# Mutating a minibinder against ribosomal protein uL18

The target, bacterial large ribosomal subunit protein uL18: MARLNKISDRARKVKGTSERPRLAVHKSIRHITAQIVDDEKAVTLAYAVSGKEDKNNVETAKKIGAEIAQKAQAAGIKKVNFDRRRYLYHGKIKALADAARAGGLEF

The starting minibinder, 78 residues long: PSPLQRRVSRLARRILRLFPLMSPRQRAEMGFEEEEFREFVRDIDNDFSEDELADEYEELQSLEQFVRAKIAEYRAQQ

Folding the sequences together gives this model.
Amino acid sequence: MARLNKISDRARKVKGTSERPRLAVHKSIRHITAQIVDDEKAVTLAYAVSGKEDKNNVETAKKIGAEIAQKAQAAGIKKVNFDRRRYLYHGKIKALADAARAGGLEF
Amino acid sequence: PSPLQRRVSRLARRILRLFPLMSPRQRAEMGFEEEEFREFVRDIDNDFSEDELADEYEELQSLEQFVRAKIAEYRAQQ
Repeated sequence: MARLNKISDRARKVKGTSERPRLAVHKSIRHITAQIVDDEKAVTLAYAVSGKEDKNNVETAKKIGAEIAQKAQAAGIKKVNFDRRRYLYHGKIKALADAARAGGLEF
Repeated sequence: PSPLQRRVSRLARRILRLFPLMSPRQRAEMGFEEEEFREFVRDIDNDFSEDELADEYEELQSLEQFVRAKIAEYRAQQ
């Protein structure tokens, strides 16, 4: 392994542009969150977060994926760079991503 | 390391040891490669907050159940 600082390498791997913004996802025991970020302008273009009454599960992840895709379409955004950070592509992350694709986002 | 971080790391490493016992088709169904899972285990050790670890613990418990069921299916076919 030739990595001197594994944390720094992974922290900023995925970036978006104004033409192809970043679809960033976060999950914790409390919430699942998706946002579309223009890293060139340092602004959030769209945002979706699970509510307090939502269970923190795959079905809620699908809802958030569909919601962020709907908001992206409303903002004229179709192509994104998917940023799952350090999470595995399974479970809630996969469900969110699949729903976002089904809603028209390309990544 | 916190007690939660150690518990999650141990669970993730247990799953990693189970991965080769699945068939190639079952591994493809996971949505990630074994190498990617190794990197994830490393990230658990170094880069997850307590709230993220609590979430991963729940997801990994479900993942372990899934993997063990797949292994049992594979063994029954042998």

No experiment stands behind these structures or binding outcomes; all are computed predictions.

The target site combined basic residues (Arg10, Lys27, Arg84, Arg86 and Lys92) with loop side chains suited to packing (Ile29, Tyr87, Leu88 and His90). The binder's second helix laid Phe32, Phe37 and Phe40 against target Leu88, while its third helix offered Asp55, Glu56 and Glu59 to the target lysines.

Each mutant was built from the running best and compared with it. All mutations were in the binder, and target residues are identified as such.

## Glu36→Ser and Glu59→Asn

The predicted effect of Glu36→Ser with Glu59→Asn on affinity was strongly detrimental. Glu36 had formed a salt bridge with target Arg84, and Glu59 with target Lys27 and Lys92. The mutant could not be placed reliably, perhaps because shorter, neutral side chains gave up that attraction. The starting design was retained.

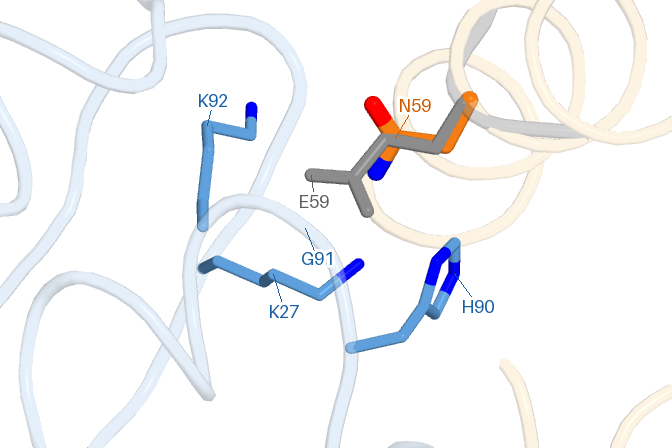
Glu59→Asn laid onto the earlier pose, with the old side chain gray, the new one orange, and target Lys27, His90 and Lys92 blue. In every panel, a dashed line is a polar contact in that particular model; only those that persist from model to model count as bonds in the text.

## Met22→Leu and Glu36→Ser

Following Met22→Leu and Glu36→Ser, the complex showed greatly impaired predicted binding. Met22 lay in a loop without lasting target contact, while serine at 36 removed the charge facing target Arg84. No dependable binding mode emerged, and an indirect effect of the loop mutation could not be excluded.

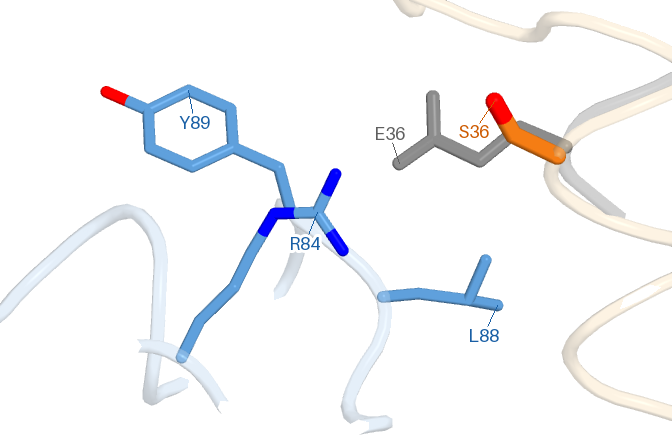
Glu36→Ser laid onto the earlier pose, near target Arg84, Leu88 and Tyr89.

## Asp51→Glu and Glu59→Asp

The mutant carrying Asp51→Glu and Glu59→Asp, assessed against the target, gave a large predicted loss in affinity. In the third helix, Asp51 had shared a backbone hydrogen bond with target Ile29, and Glu59 had reached the target lysines. Both mutations preserved charge, yet the pose became uncertain, suggesting that side-chain length mattered.

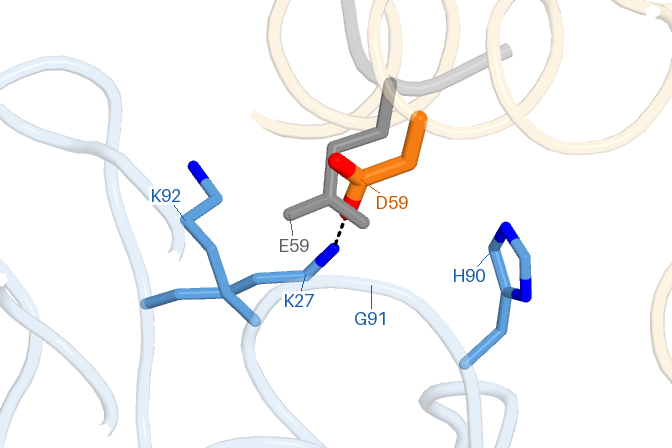
Glu59→Asp beside target Lys27, His90 and Lys92.

## Glu36→Gln and Glu39→Ser

For Glu36→Gln with Glu39→Ser, the computed verdict was strongly destabilizing for binding. These second-helix glutamates had paired with target Arg84 and Arg10, respectively. Glutamine and serine can form hydrogen bonds but not salt bridges, which may explain why no convincing complex was found.

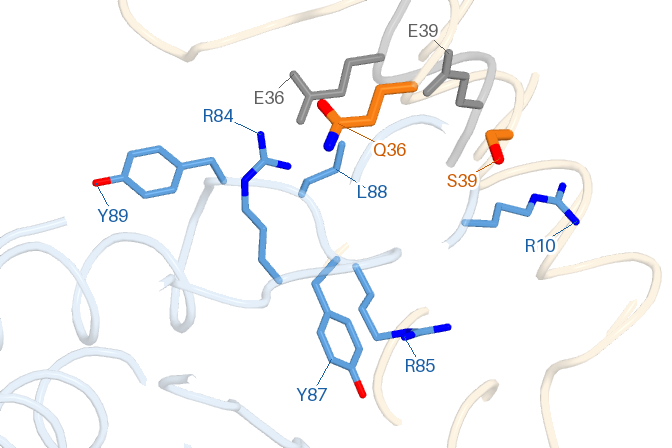
Glu36→Gln and Glu39→Ser with target Arg10, Arg84 and nearby residues.

## Phe48→Trp and Glu52→Met

The expected effect of Phe48→Trp with Glu52→Met on affinity was severely detrimental. Loop residue Phe48 had rested against target Arg86 and Tyr87, while Glu52 paired with that arginine and hydrogen-bonded to that tyrosine. The mutant had no clear placement. Methionine's lack of a carboxylate or tryptophan's bulk could have been responsible.

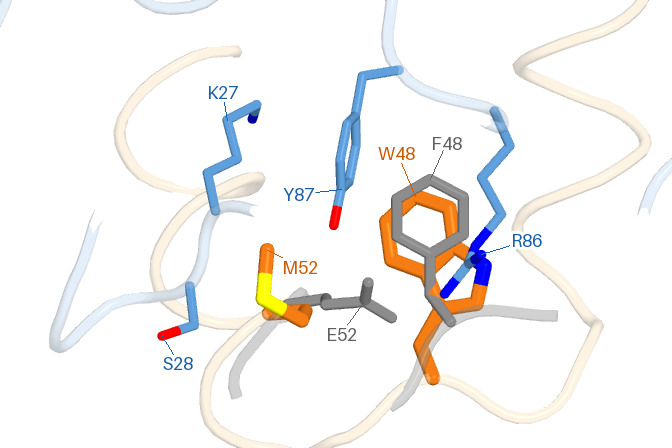
Phe48→Trp and Glu52→Met overlaid on the earlier pose, near target Arg86 and Tyr87.

## Asp51→Asn and Glu58→Asn

After Asp51→Asn and Glu58→Asn, modelled binding was impaired. Both original residues had met target Ile29, Asp51 through its backbone and Glu58 through packing. Asparagine could in principle preserve the backbone bond, so reduced packing or negative charge seemed likelier causes, although the pose was too uncertain to tell.

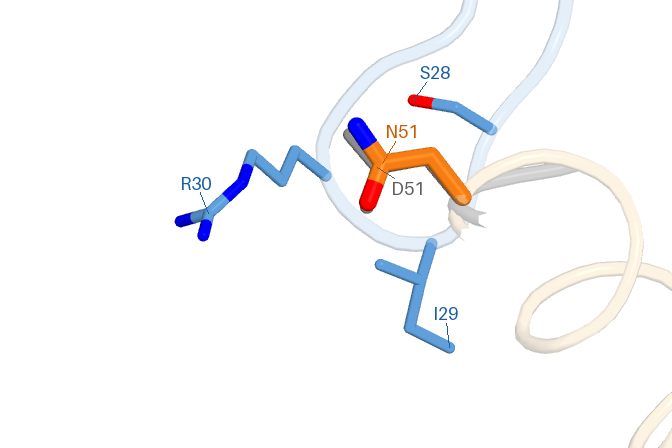
Asp51→Asn overlaid on the earlier pose, near target Ser28, Ile29 and Arg30.

## Phe40→Leu and Glu59→Pro

Modelled against the target, Phe40→Leu with Glu59→Pro brought a large loss in affinity. Leucine offered less surface where Phe40 had met target Leu88. Proline removed the acid facing the target lysines and, lacking a backbone amide hydrogen, may have distorted the third helix. No trustworthy pose resulted.

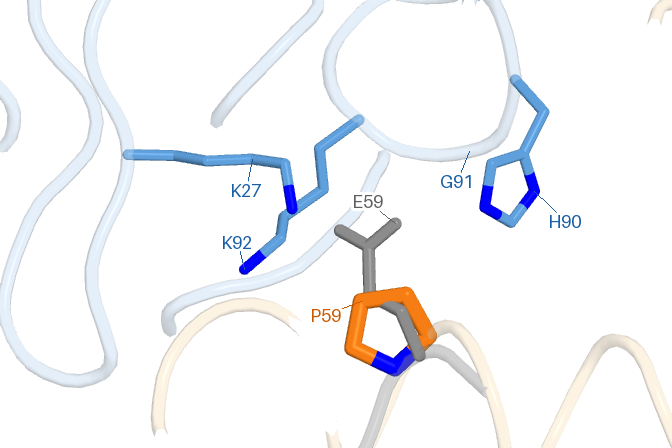
Glu59→Pro laid onto the earlier pose, beside target Lys27 and Lys92.

## Phe32→Pro and Glu36→Ser

The verdict on Phe32→Pro with Glu36→Ser was stabilizing for predicted binding, and this mutant became the running best. Phe32 had leaned on target Leu88 and His90; in a shifted pose, Pro32 met target Tyr89. Ser36 exchanged the salt bridge to target Arg84 for packing against target Leu88 and Tyr89 and a hydrogen bond to that tyrosine's backbone.

Elsewhere, Glu39 took over target Arg84, Glu33 paired with target Lys94, and Glu56 bonded to the backbone of target Leu88. Asp43 stopped packing against target Arg86, Ala54 left target Ile29, and Glu59 lost its salt bridge to target Lys92. Since Glu36→Ser had fared badly with other partners, its value probably depended on Pro32 and the new pose.

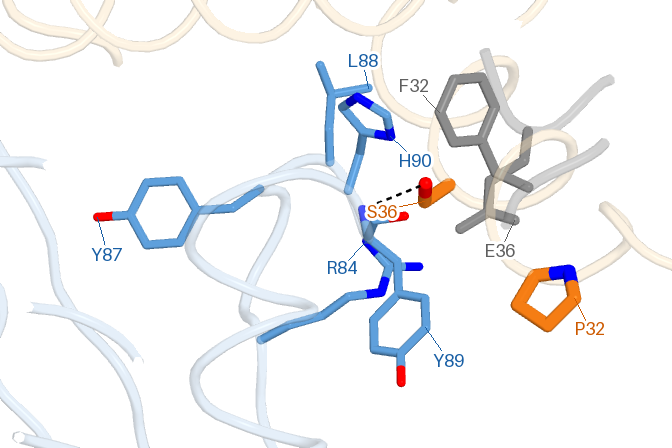
Phe32→Pro and Glu36→Ser with target Arg84, Leu88, Tyr89 and His90.

## Pro32→Tyr and Leu63→Ser

The predicted effect of Pro32→Tyr with Leu63→Ser on affinity was highly detrimental. Pro32 had touched target Tyr89, and Leu63 had held target His90 through packing and a backbone hydrogen bond. The binder no longer docked convincingly; tyrosine may have crowded the site, or serine offered too little nonpolar surface.

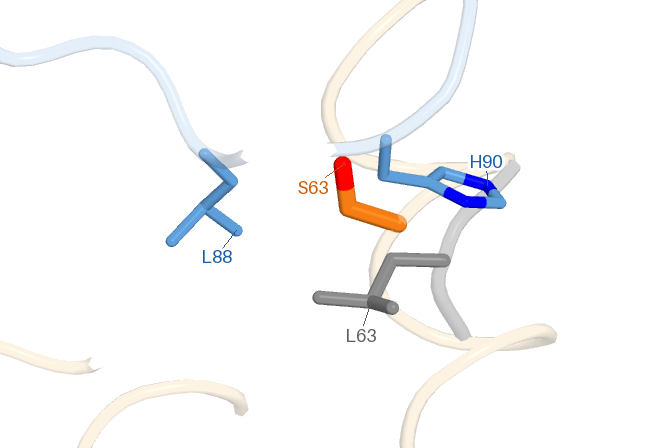
Leu63→Ser beside target Leu88 and His90.

## Ser36→Asp and Phe48→Glu

Following Ser36→Asp and Phe48→Glu, computed binding was greatly impaired, and the pose was unresolved. Aspartate lacked the hydroxyl of Ser36, which had bonded to the backbone of target Tyr89. Glutamate removed the ring lying against target Arg86 and Tyr87. Even at this basic site, extra acids apparently could not replace those contacts.

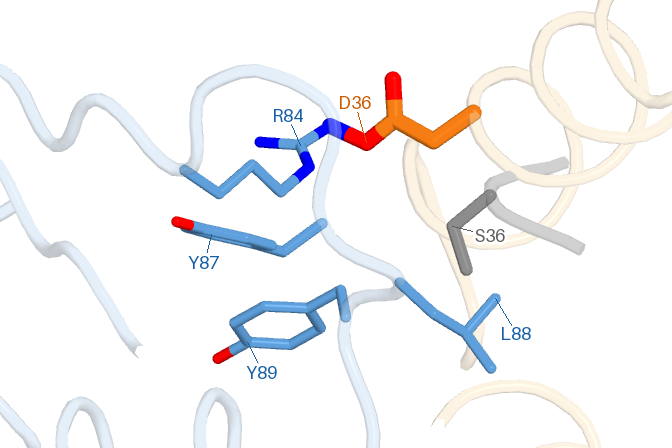
Ser36→Asp near target Arg84, Leu88 and Tyr89.

## Pro32→Leu and Glu59→Asn

The mutant with Pro32→Leu and Glu59→Asn showed a large loss in expected affinity. Pro32 had fitted against target Tyr89, and Glu59 had hydrogen-bonded to the backbone of target Lys92. Losing proline's rigidity or glutamate's reach and charge could explain the absence of a settled binding mode.

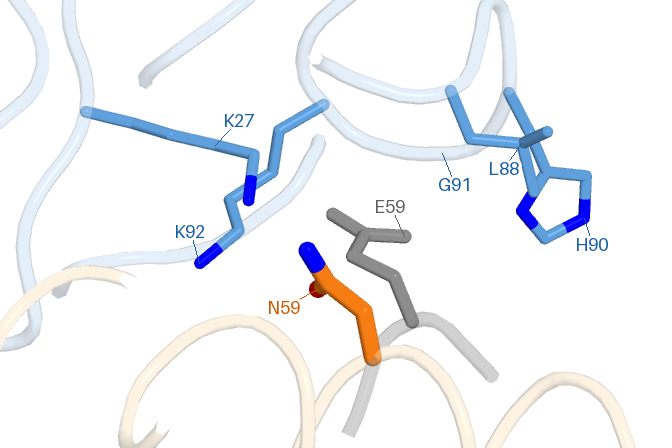
Glu59→Asn near target Lys27, His90 and Lys92.

## Glu35→Ser and Phe66→Thr

For Glu35→Ser with Phe66→Thr, the computed verdict was stabilizing for binding, and both were carried forward. Position 35, in the second helix, made no persistent target contact before or after. In the third helix, Phe66 had pressed against target His90, which Thr66 only grazed. The contacts did not explain the gain.

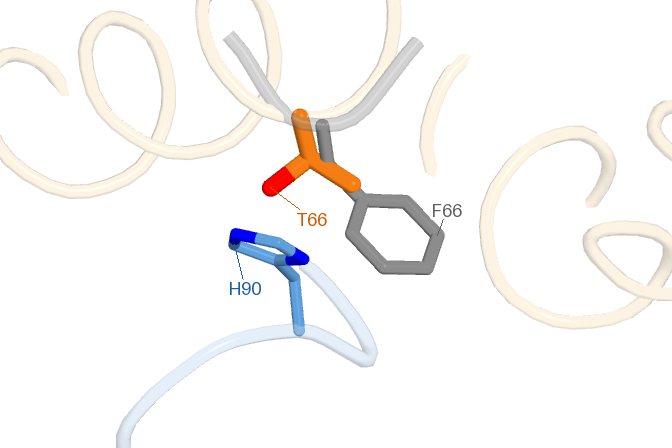
Phe66→Thr beside target His90.

## Glu33→Tyr and Thr66→Glu

The modelled effect of Glu33→Tyr with Thr66→Glu on affinity was strongly detrimental. Glu33 had lain against target Lys94, and Thr66 at the fringe of target His90. A bulky neutral ring may have suited the lysine less than an acid, but without a reliable pose neither mutation could be singled out.

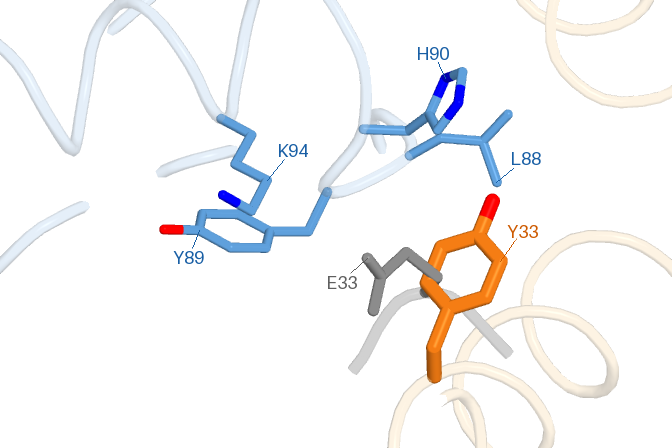
Glu33→Tyr near target Tyr89, His90 and Lys94.

## Ser9→Asn and Glu59→Asp

After Ser9→Asn and Glu59→Asp, the complex showed impaired predicted binding. Position 9, in the first helix, stayed out of regular contact. In the running best, Glu59 engaged target Lys92 through a salt bridge and a hydrogen bond to its backbone. Asp59 paired with target Lys27 instead, plausibly because it was a methylene shorter.

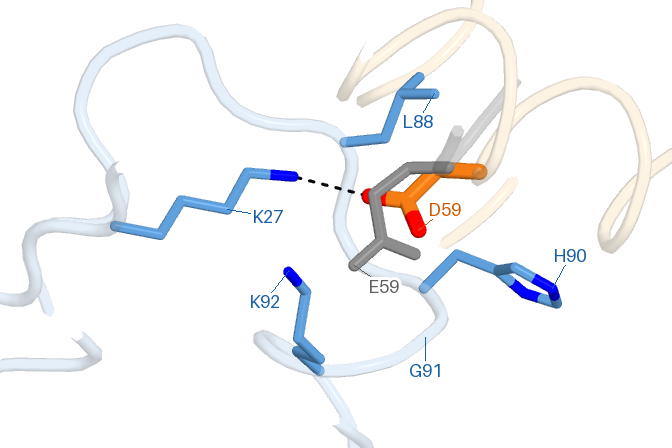
Glu59→Asp with target Lys27, Gly91 and Lys92.

## Glu59→Asp and Lys70→Ala

Assessed against the target, Glu59→Asp with Lys70→Ala gave a large predicted loss in affinity. Asp59 again traded target Lys92 for target Lys27. Neither lysine nor alanine at 70 consistently touched the target, so the contacts left the steeper decline unexplained.

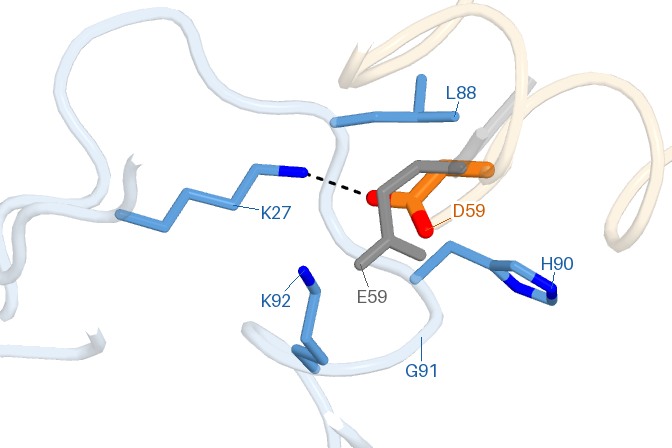
Glu59→Asp near target Lys27, Leu88 and Lys92.

## Met22→Leu and Glu59→Asp

The verdict on Met22→Leu with Glu59→Asp was destabilizing for modelled binding. Position 22 remained off the interface, and Asp59 made the same switch of lysines. Thr66 settled against target His90, but packing was lost between Asp51 and target Ile29 and between Glu56 and target Leu88, as was the Asp55 salt bridge to target Lys92. The recurring losses implicated Asp59, although it was never tested alone.

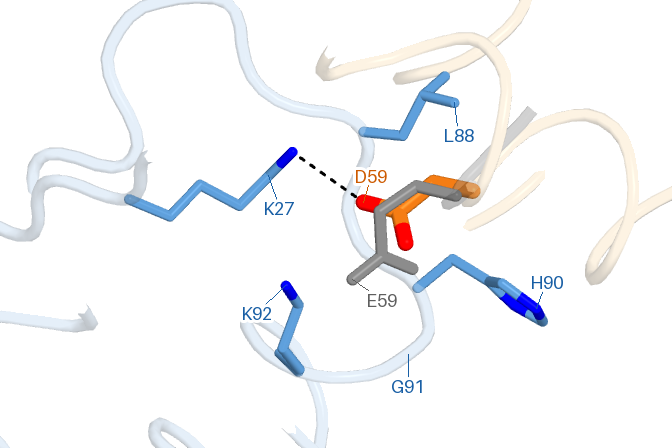
Glu59→Asp among target Lys27, His90 and Lys92.

## Glu33→Ile and Glu56→Met

The expected effect of Glu33→Ile with Glu56→Met on affinity was severely detrimental. Ile33 kept the contact with target Lys94 and added target Tyr89. Met56, however, retained none of glutamate's interactions: the salt bridge to target Lys27, packing against target Tyr87 and Leu88, and the bond to that leucine's backbone. The pose shifted, and Asp55 lost its pairing with target Lys92. These losses probably outweighed the added packing.

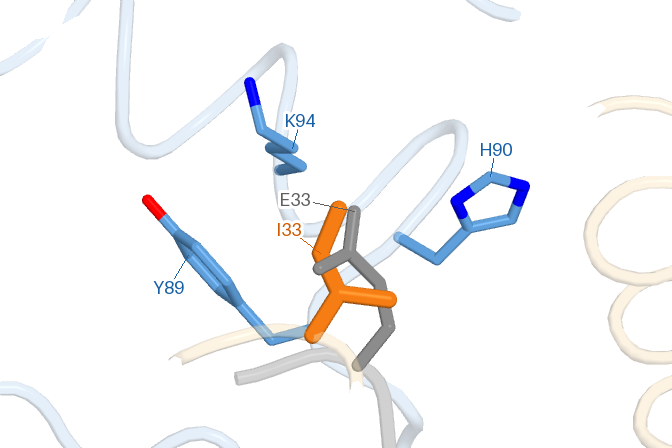
Glu33→Ile beside target Tyr89, His90 and Lys94.

## Ser9→Asn and Ile44→Gly

Following Ser9→Asn and Ile44→Gly, predicted binding improved, making this mutant the running best. Neither position held a stable target contact before or after, yet Glu33 gained packing against target His90 and Asp51 a salt bridge to target Arg30. Glycine in the loop may have let the helices adjust, though its contribution was not isolated.

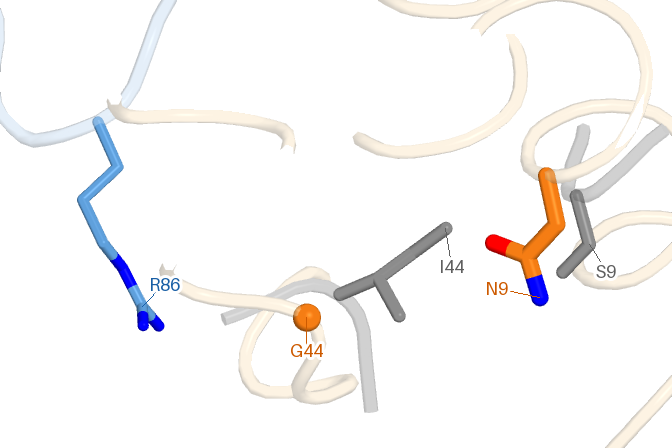
Ile44→Gly and Ser9→Asn, shown with target Arg86.

## Phe37→Leu and Arg42→Lys

The mutant carrying Phe37→Leu and Arg42→Lys, both in the second helix, showed a computed loss in affinity. Leu37 still met target Leu88, and position 42 remained uninvolved. Asp43 gained a salt bridge to target Arg86, while Glu33 slipped off target His90. Leucine may have filled the space less well than phenylalanine.

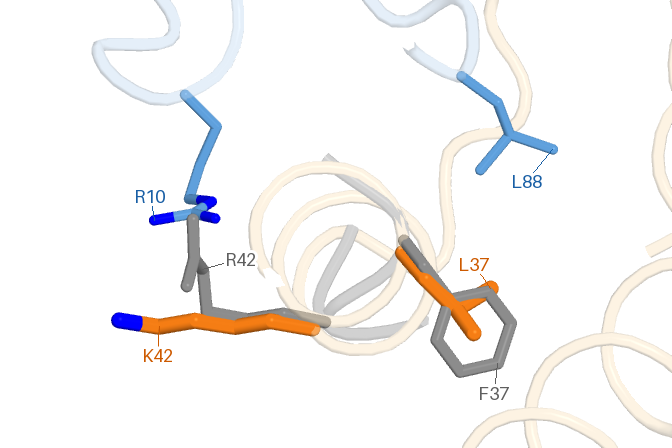
Phe37→Leu and Arg42→Lys with target Arg10 and Leu88.

## What the predictions favored

The best design overall: PSPLQRRVNRLARRILRLFPLMSPRQRAEMGPEESSFREFVRDGDNDFSEDELADEYEELQSLEQTVRAKIAEYRAQQ

It carried Ser9→Asn, Phe32→Pro, Glu35→Ser, Glu36→Ser, Ile44→Gly and Phe66→Thr. Its predicted binding was far better than that of the start, and its interface was modelled with confidence.

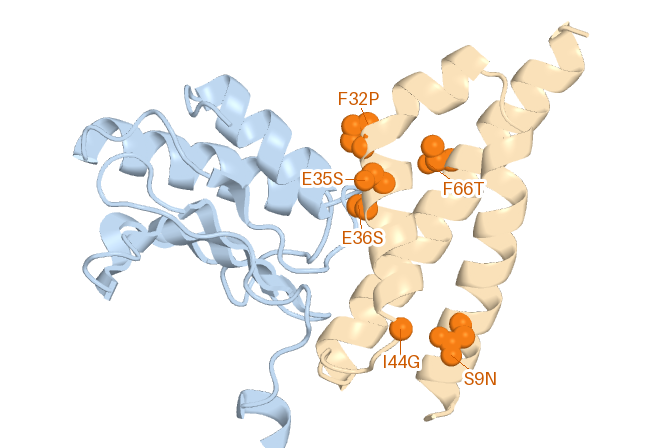
The whole final complex, with the target pale blue, the binder pale orange and side chains that differ from the start as orange spheres.

The predictions favored a close fit around the target loop from Arg86 to His90. Compact Pro32 and Ser36 together accommodated target Tyr89, with serine bonding to its backbone. Hydrophobic Phe37, Phe40 and Leu60 gathered around target Leu88, aromatic Phe48 covered target Arg86 and Tyr87, and Ser62 and Leu63 held target His90.

Around that patch, they favored well-placed acids: Glu33 by target Lys94, Glu39 by target Arg84, Asp51 by target Ile29 and Arg30, and Glu52 by target Arg85. Asp55 and Glu56 paired with target Lys27, while Glu56 and Glu59 reached the target backbone at Leu88 and Lys92, respectively.

Because mutations came in pairs, individual preferences remained inferences. The predictions disfavored mutants that replaced Glu59, even with aspartate, put methionine at 52 or 56, enlarged Pro32, replaced Phe48, or trimmed the hydrophobic side chains at 37, 40 or 63. Negative charge appeared to suit this target where the side chain also had the length and shape to fit.